The target is an anti-sigma factor antagonist from Burkholderia: MTTCRCWRWNVCRVDRFTSVTGTLGETMLTEMSNSGDIKVIKVLPQRFDASVAPQIRDELVSLARQGVAKLVLDLQCVKFVDSSGLGAMVSGFKALGGKGDIVLCGVADGVKSMLQLTRMDRVFAVVPDTDAACAHLQA

The starting binder is a nanobody, numbered sequentially along its chain: EVQLVESGGGLVQPGRSLTLSCAASGSGFSSALMGWYRQAPGKQRELVAAILFDLPLYADSVKGRFTISRDNAKNSIYLQMNSLRPEDTALYYCARFDFYRGAYIYWGQGTQVTVSS

Structure prediction before any mutation:
């Protein structure tokens, strides 16, 4: 069983001995890393809803404005996405302006069902894991 | 309780335009994901357009011809259908998605659009 908040702190938290990727005065909501020119963004909250969506949206839009074109959004910690969370992802995608792509990975069954029902799986490629996501973006 | 009432369907000639309306009851309309689906006889129900806040999404078959819009003051969504074709003939359903009940969809009764020369 994988959980991002209470079961395995070391799996879902920034290591104490590595630099924090969040901004000053904000709760850490994402873990960022690179694979070549691909930015990998791991969403840490289990609920991607209105409580966290504005900050994560702003992070995604900021990356797009900095010229990042290849993004992986790793949702392995996320159990629930509502309209606000979906809106944040779409806002990031629109900020790329057709010059890039966002690929989703680690999508739990409930979230995958929501994406399929709303046909957002036509906007975002959904793949199993970060390796598959990076391969998709490099193809 | 969410109730959805579609209107505006009818018989039109190819190349003409039609506007569908859907009035929604229930709280939380301004943050709801709303959409239009259609079902032709003998075919699967398919998404036509959806709107989340002010962010529209369209099926490829209608992109550039149909426009979805939202009026939060009237708790309504609209589908402006231009350049209608016989293959657009279908029963059109308004939909509201409920993220908190396991991706449940509320449906209207549907409004018939028939494009025939």
């Amino acid at each position: 069983m994988t959980t991002c908040r209470c079961w395995r702190w070391n799996v879902c938290r920034v290591d104490r001995f590595t630099s924090v990727t969040g901004t000053l005065g904000e709760t850490m909501l994402t873990e960022m890393s690179n694979s070549g020119d691909i930015k990998v963004i791991k969403v840490l909250p289990q609920r991607f809803d209105a409580s966290v969506a504005p900050q994560i949206r702003d992070e995604l839009v900021s990356l797009a404005r900095q010229g990042v074109a290849k993004l992986v959004l790793d949702l392995q910690c996320v159990k629930f996405v509502d309209s606000s969370g979906l809106g944040a992802m779409v806002s990031g995608f629109k900020a790329l302006g057709g010059k890039g792509d966002i690929v989703l990975c680690g999508v739990a069954d409930g979230v995958k069902s929501m994406l399929q029902l709303t046909r957002m799986d036509r906007v975002f490629a959904v793949v199993p894991d970060t390796d598959a996501a990076c391969a998709h973006l490099q193809a | 309780e969410v109730q959805l009432v579609e209107s505006g369907g009818g018989l039109v000639q190819p190349g003409r335009s039609l506007t569908l309306s859907c009035a929604a009851s229930g709280s939380g309309f301004s943050s709801a994901l709303m959409g239009w689906y259609r079902q032709a006889p003998g075919k699967q129900r398919e998404l036509v357009a959806a709107i989340l806040f002010d962010l529209p999404l369209y099926a490829d078959s209608v992109k550039g011809r149909f426009t979805i819009s939202r009026d939060n003051a009237k708790n309504s969504i609209y589908l402006q259908m231009n350049s209608l074709r016989p293959e657009d003939t279908a029963l059109y359903y308004c939909a509201r998605f409920d993220f908190y009940r396991g991706a449940y969809i509320y449906w209207g009764q549907g409004t018939q659009v028939t494009v025939s020369s």

All structures and binding effects described here come from computed models of the complex, not from measurements.

The first round pairs F53L in the binder's CDR2 with F97L in CDR3. The starting design has no reliable placement on the target, so what these phenylalanines touch is unknown. The pair is predicted to leave the binder holding the target less tightly, and the start remains the baseline. The variant cannot be placed reliably either, so no contacts explain the drop.

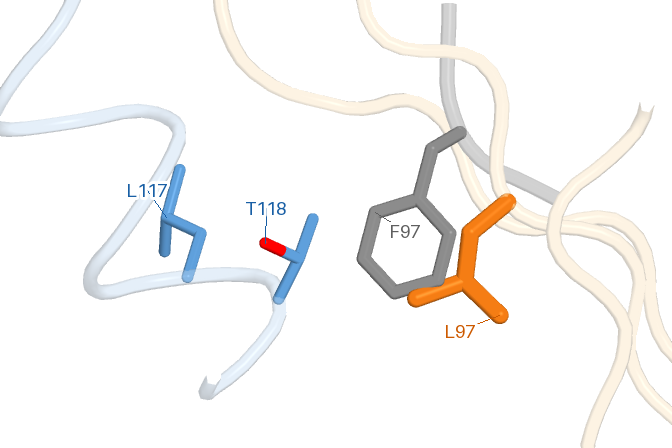
F97L near target L117 and T118, with the old side chain gray, the new one orange and target residues blue. In every panel, a dashed line is a polar contact in that particular model; some don't hold up in repeat predictions, and the text doesn't count them.

Round two combines S31G in CDR1 with L52I in CDR2, again with the original contacts unknown. For this variant, the predicted strength of binding shrinks, and neither swap is kept. Its position on the target is still uncertain, and the two effects cannot be separated.

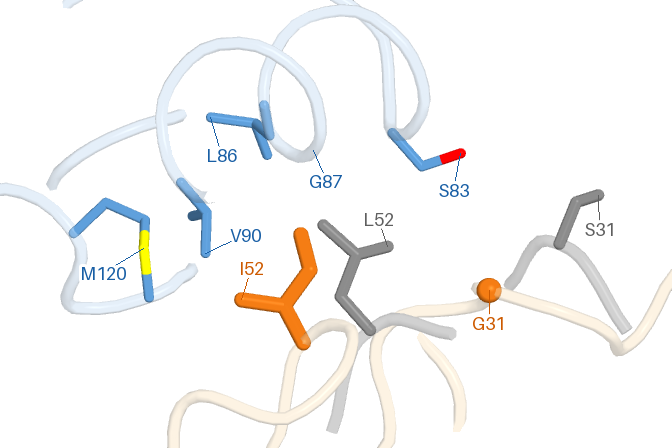
S31G and L52I with target S83, L86, G87, V90 and M120.

Round three tries F97S alone, exchanging a CDR3 ring with no known partners for a small polar side chain. The computed effect is unfavorable for binding, so F97 stays. Losing hydrophobic surface may be the cost, but there is no dependable pose to check this against.

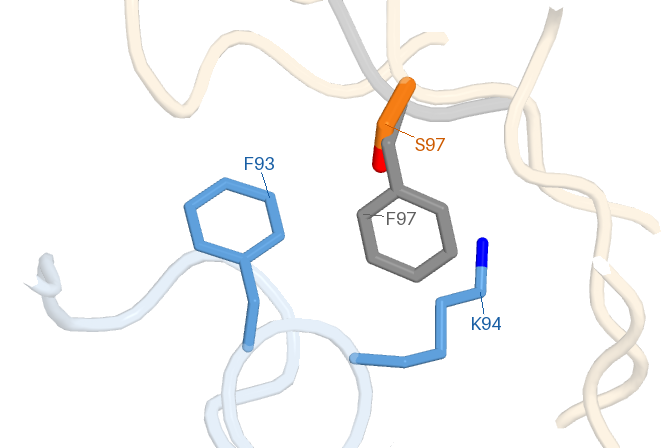
F97S with target F93 and K94, the old binder laid onto the new pose.

Round four makes L55F in CDR2 and G102N in CDR3, where the old contacts are likewise unknown. The variant behaves in the model as a greatly improved binder and becomes the baseline. The nanobody now has a definite pose, with F55 against target V90, K94 and V123, while N102 makes no lasting contact. A broad ring plausibly suits the two valines and the lysine's hydrocarbon stem, although neither swap is tested alone, so neither can take the credit.

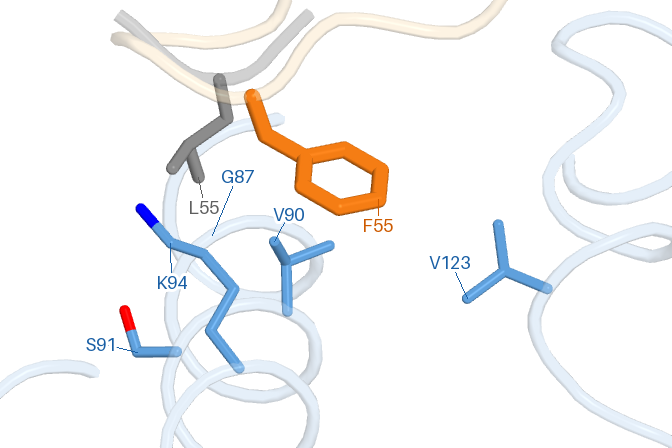
L55F among target G87, V90, S91, K94 and V123.

Round five is Y100F in CDR3. The tyrosine rests against target F80 and hydrogen-bonds to target D82. The swap is expected to leave the binder attached less tightly and is dropped. F100 holds neither contact. Without its hydroxyl anchor, the ring may become bulk that the loop must accommodate for no return.

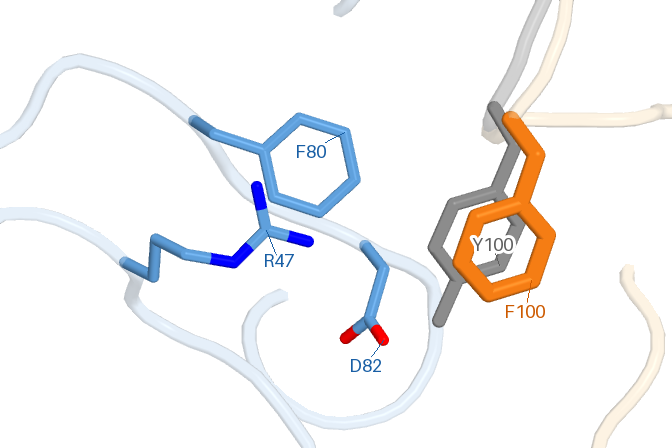
Y100F beside target R47, F80 and D82.

Round six makes L33M in CDR1, where the leucine touches target T118. For this variant, the modelled strength of binding grows, and M33 joins the baseline. It still meets T118, and two contacts appear elsewhere: binder F53 with target S83, and binder L57 with target M120. The flexible, unbranched methionine may let neighboring CDR2 settle closer.

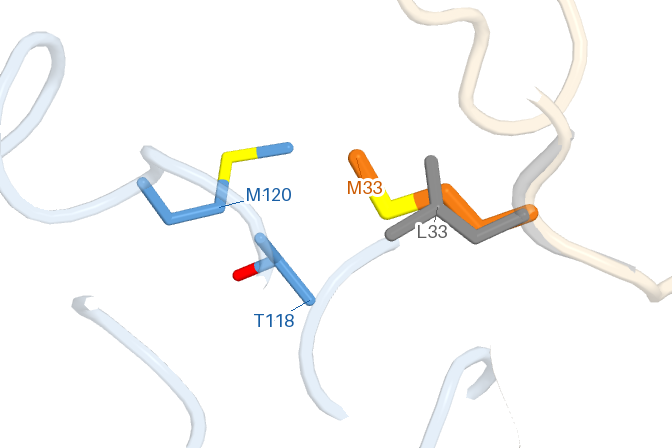
L33M with target T118 and M120.

Round seven tries Y100W, replacing the tyrosine that contacts target F80 and D82 with a larger ring system. The predicted effect on binding is unfavorable, and the baseline stands. W100 finds no stable partner on the target, which suggests that extra aromatic surface is of little use here.

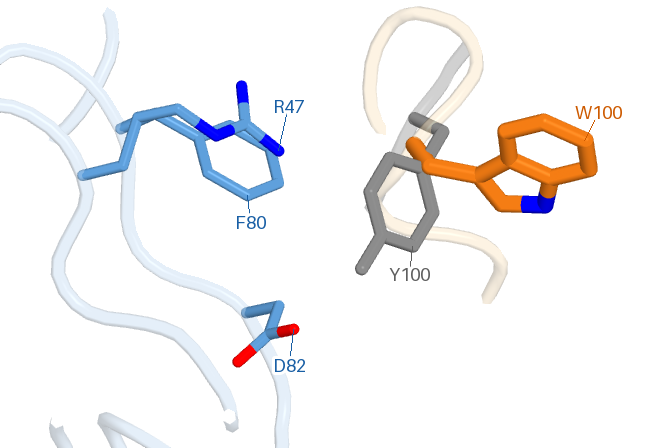
Y100W beside target R47, F80 and D82.

Round eight couples L57Y in CDR2 with Y100M. The leucine lies against target M120, and the tyrosine engages target F80 and D82. The variant is predicted to behave as a severely compromised binder and is set aside. It no longer has a trustworthy pose. Crowding at binder position 57 or lost anchoring at 100 could contribute, but this round cannot distinguish them.

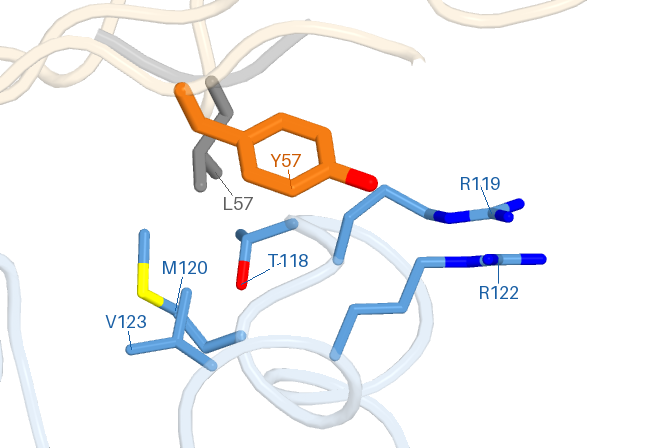
L57Y among target T118, R119, M120, R122 and V123.

Round nine, Y100G, removes the side chain that reaches target F80 and D82 altogether. The swap is predicted to leave the binder gripping more tightly and is carried forward. G100 only grazes F80, but the interface shifts. Binder F55 gains target M120, binder F97 gains target M114, and the backbone of binder Y58 hydrogen-bonds to target R122. Meanwhile, binder F99, A103 and I105 lose target T118, M114 and L117, respectively. Glycine may free the loop to seat the binder better overall, something the bulky replacements could not offer.

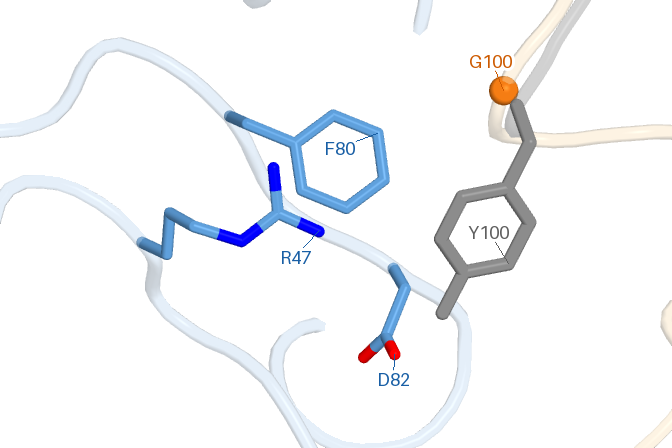
Y100G beside target R47, F80 and D82.

Round ten makes D54S in CDR2, where the aspartate forms a salt bridge with target K94. For this variant, the computed strength of binding shrinks sharply, so D54 stays. S54 has no steady partner, and binder L52, F55 and Y58 lose target M120, V123 and R122, respectively. New contacts from binder Y37, F53 and F99 do not compensate. The charge pair probably holds CDR2 in position, which a short, neutral serine cannot do.

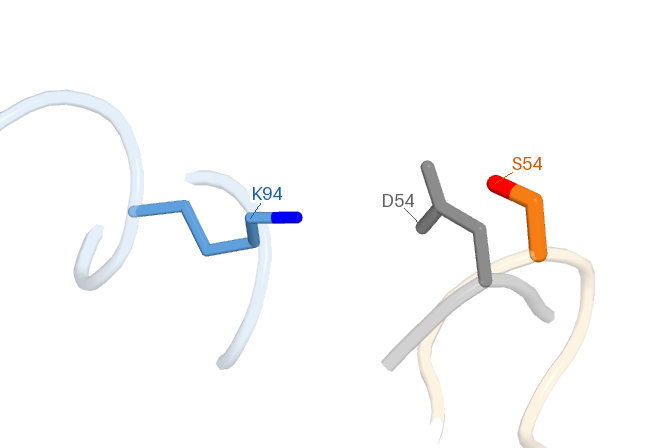
D54S with target K94.

Round eleven is F99Y in CDR3. The phenylalanine nestles among target F80, D82, S83, L86 and M114. The modelled effect is strongly unfavorable for binding, and the swap is discarded. Y99 trades target F80 for T118, and binder A103 regains target M114, but the contacts that binder F55, Y58 and F97 acquired in round nine disappear. The added hydroxyl may fit poorly in this partly hydrophobic site, displacing the ring.

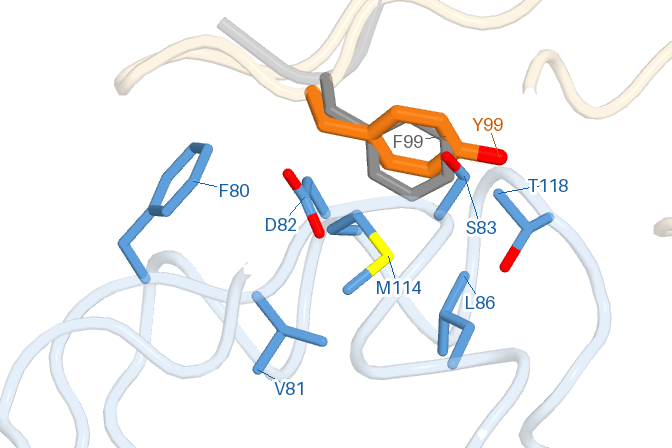
F99Y among target F80, V81, D82, S83, L86, M114 and T118.

Round twelve tries F99M, putting a flexible chain where the ring meets that same patch, from target F80 to M114. The variant behaves in the prediction as a much weaker binder, and F99 is retained. M99 keeps the ring's partners except F80. Binder F97 and N102 lose target M114, and N102 also loses a hydrogen bond to the backbone of target G110, while binder F53, A103 and I105 pick up contacts. Both replacements at 99 give up F80, suggesting that phenylalanine's shape matters as well as its hydrophobicity.

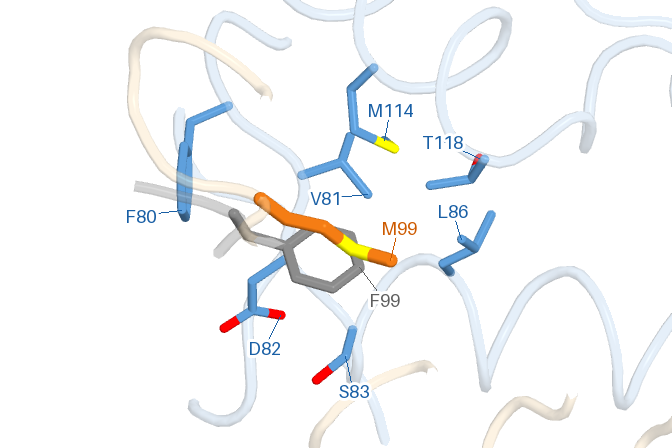
F99M among target F80, V81, D82, S83, L86, M114 and T118.

Round thirteen combines M33T and F97Y. The methionine touches target T118, and the phenylalanine lies across target M114, L117 and T118. The pair is expected to leave the binder holding far less tightly and is not kept. The model can no longer place the nanobody with confidence. Both swaps bring hydroxyls to a largely nonpolar helix face, a plausible cost, though either could be responsible.

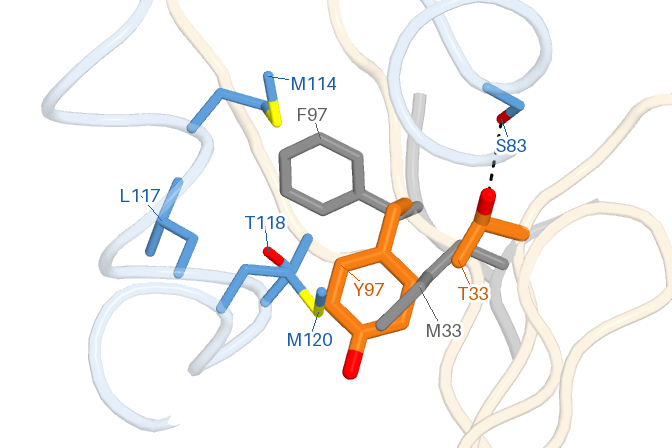
M33T and F97Y with target S83, M114, L117, T118 and M120.

Round fourteen makes Y104W in CDR3, where the tyrosine only brushes target L117. For this variant, the predicted strength of binding grows, and W104 enters the baseline. It hydrogen-bonds to the backbone of L117, probably because the indole NH reaches a carbonyl that the tyrosine hydroxyl was poorly placed to meet.

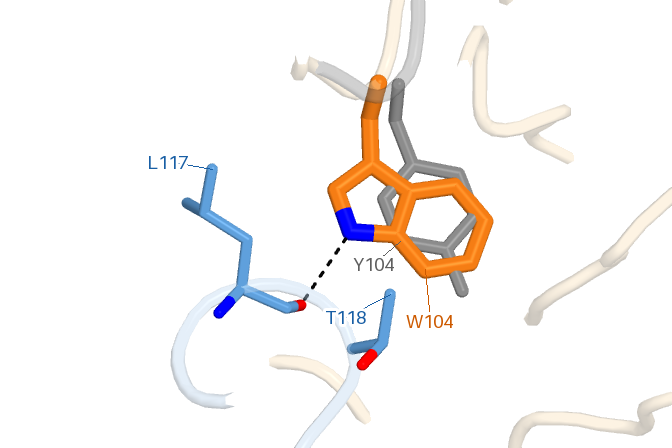
Y104W beside target L117 and T118.

Round fifteen pairs S31N with L52K. The backbone of binder S31 hydrogen-bonds to target S83, and binder L52 sits against target S83, L86 and M120. The computed effect is highly unfavorable for binding, and the baseline is unchanged. No reliable pose remains. Burying a lysine's charge against leucine and methionine is a likely penalty, but the part played by S31N is unresolved.

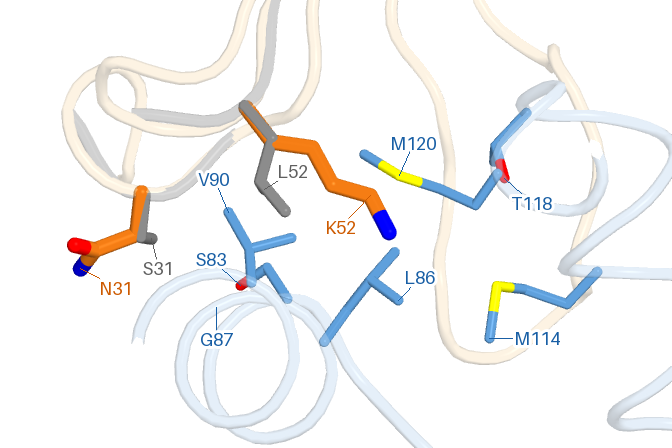
S31N and L52K, laid onto the earlier design's pose, with target S83, L86, G87, V90, M114, T118 and M120.

The best design in the series carries L33M, L55F, Y100G, G102N and Y104W. It has a confidently modelled interface and is predicted to bind far better than the start.

Its sequence is: EVQLVESGGGLVQPGRSLTLSCAASGSGFSSAMMGWYRQAPGKQRELVAAILFDFPLYADSVKGRFTISRDNAKNSIYLQMNSLRPEDTALYYCARFDFGRNAWIYWGQGTQVTVSS

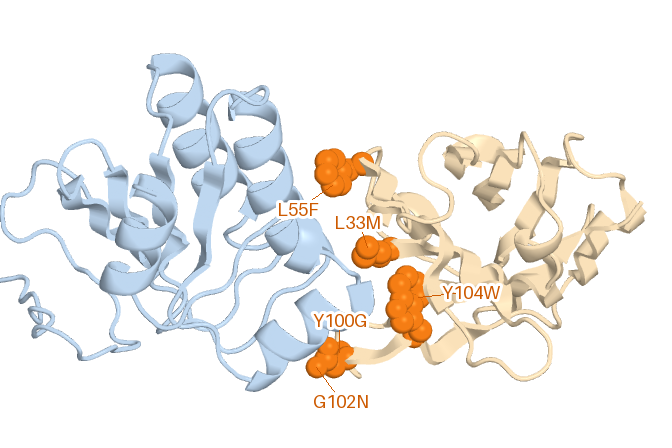
The whole final complex, with the target pale blue, the binder pale orange and side chains that differ from the start as orange spheres.

The predictions favor a binder that covers this target's helices with hydrophobic side chains. In CDR2, that means L52 against target L86 and M120, F53 against target S83 and G87, F55 across target V90, K94, M120 and V123, and L57 against target R119 and M120. In CDR3, F97 covers target M114, L117 and T118, while F99 fills the site between target F80, L86 and M114. In CDR1, methionine is preferred to leucine at 33, beside target T118.

Polar contacts complete the modelled interface. The best supported are an acidic residue at binder position 54 facing target K94, and a tryptophan at 104 bonding to the backbone of target L117. Binder S31, D60 and N102 also pair with target S83, R122 and G110, respectively, and framework L47 rests on target R119, though none of these is tested alone.

At binder position 100, the predictions favor glycine over tyrosine, and either over phenylalanine or tryptophan. They argue against removing the charge at 54, replacing F99 with tyrosine or methionine, and shrinking F97 to serine. Less certainly, because the swaps come in pairs, they also disfavor a charge at 52, a bulky ring at 57, and hydroxyls at 33 and on the ring at 97.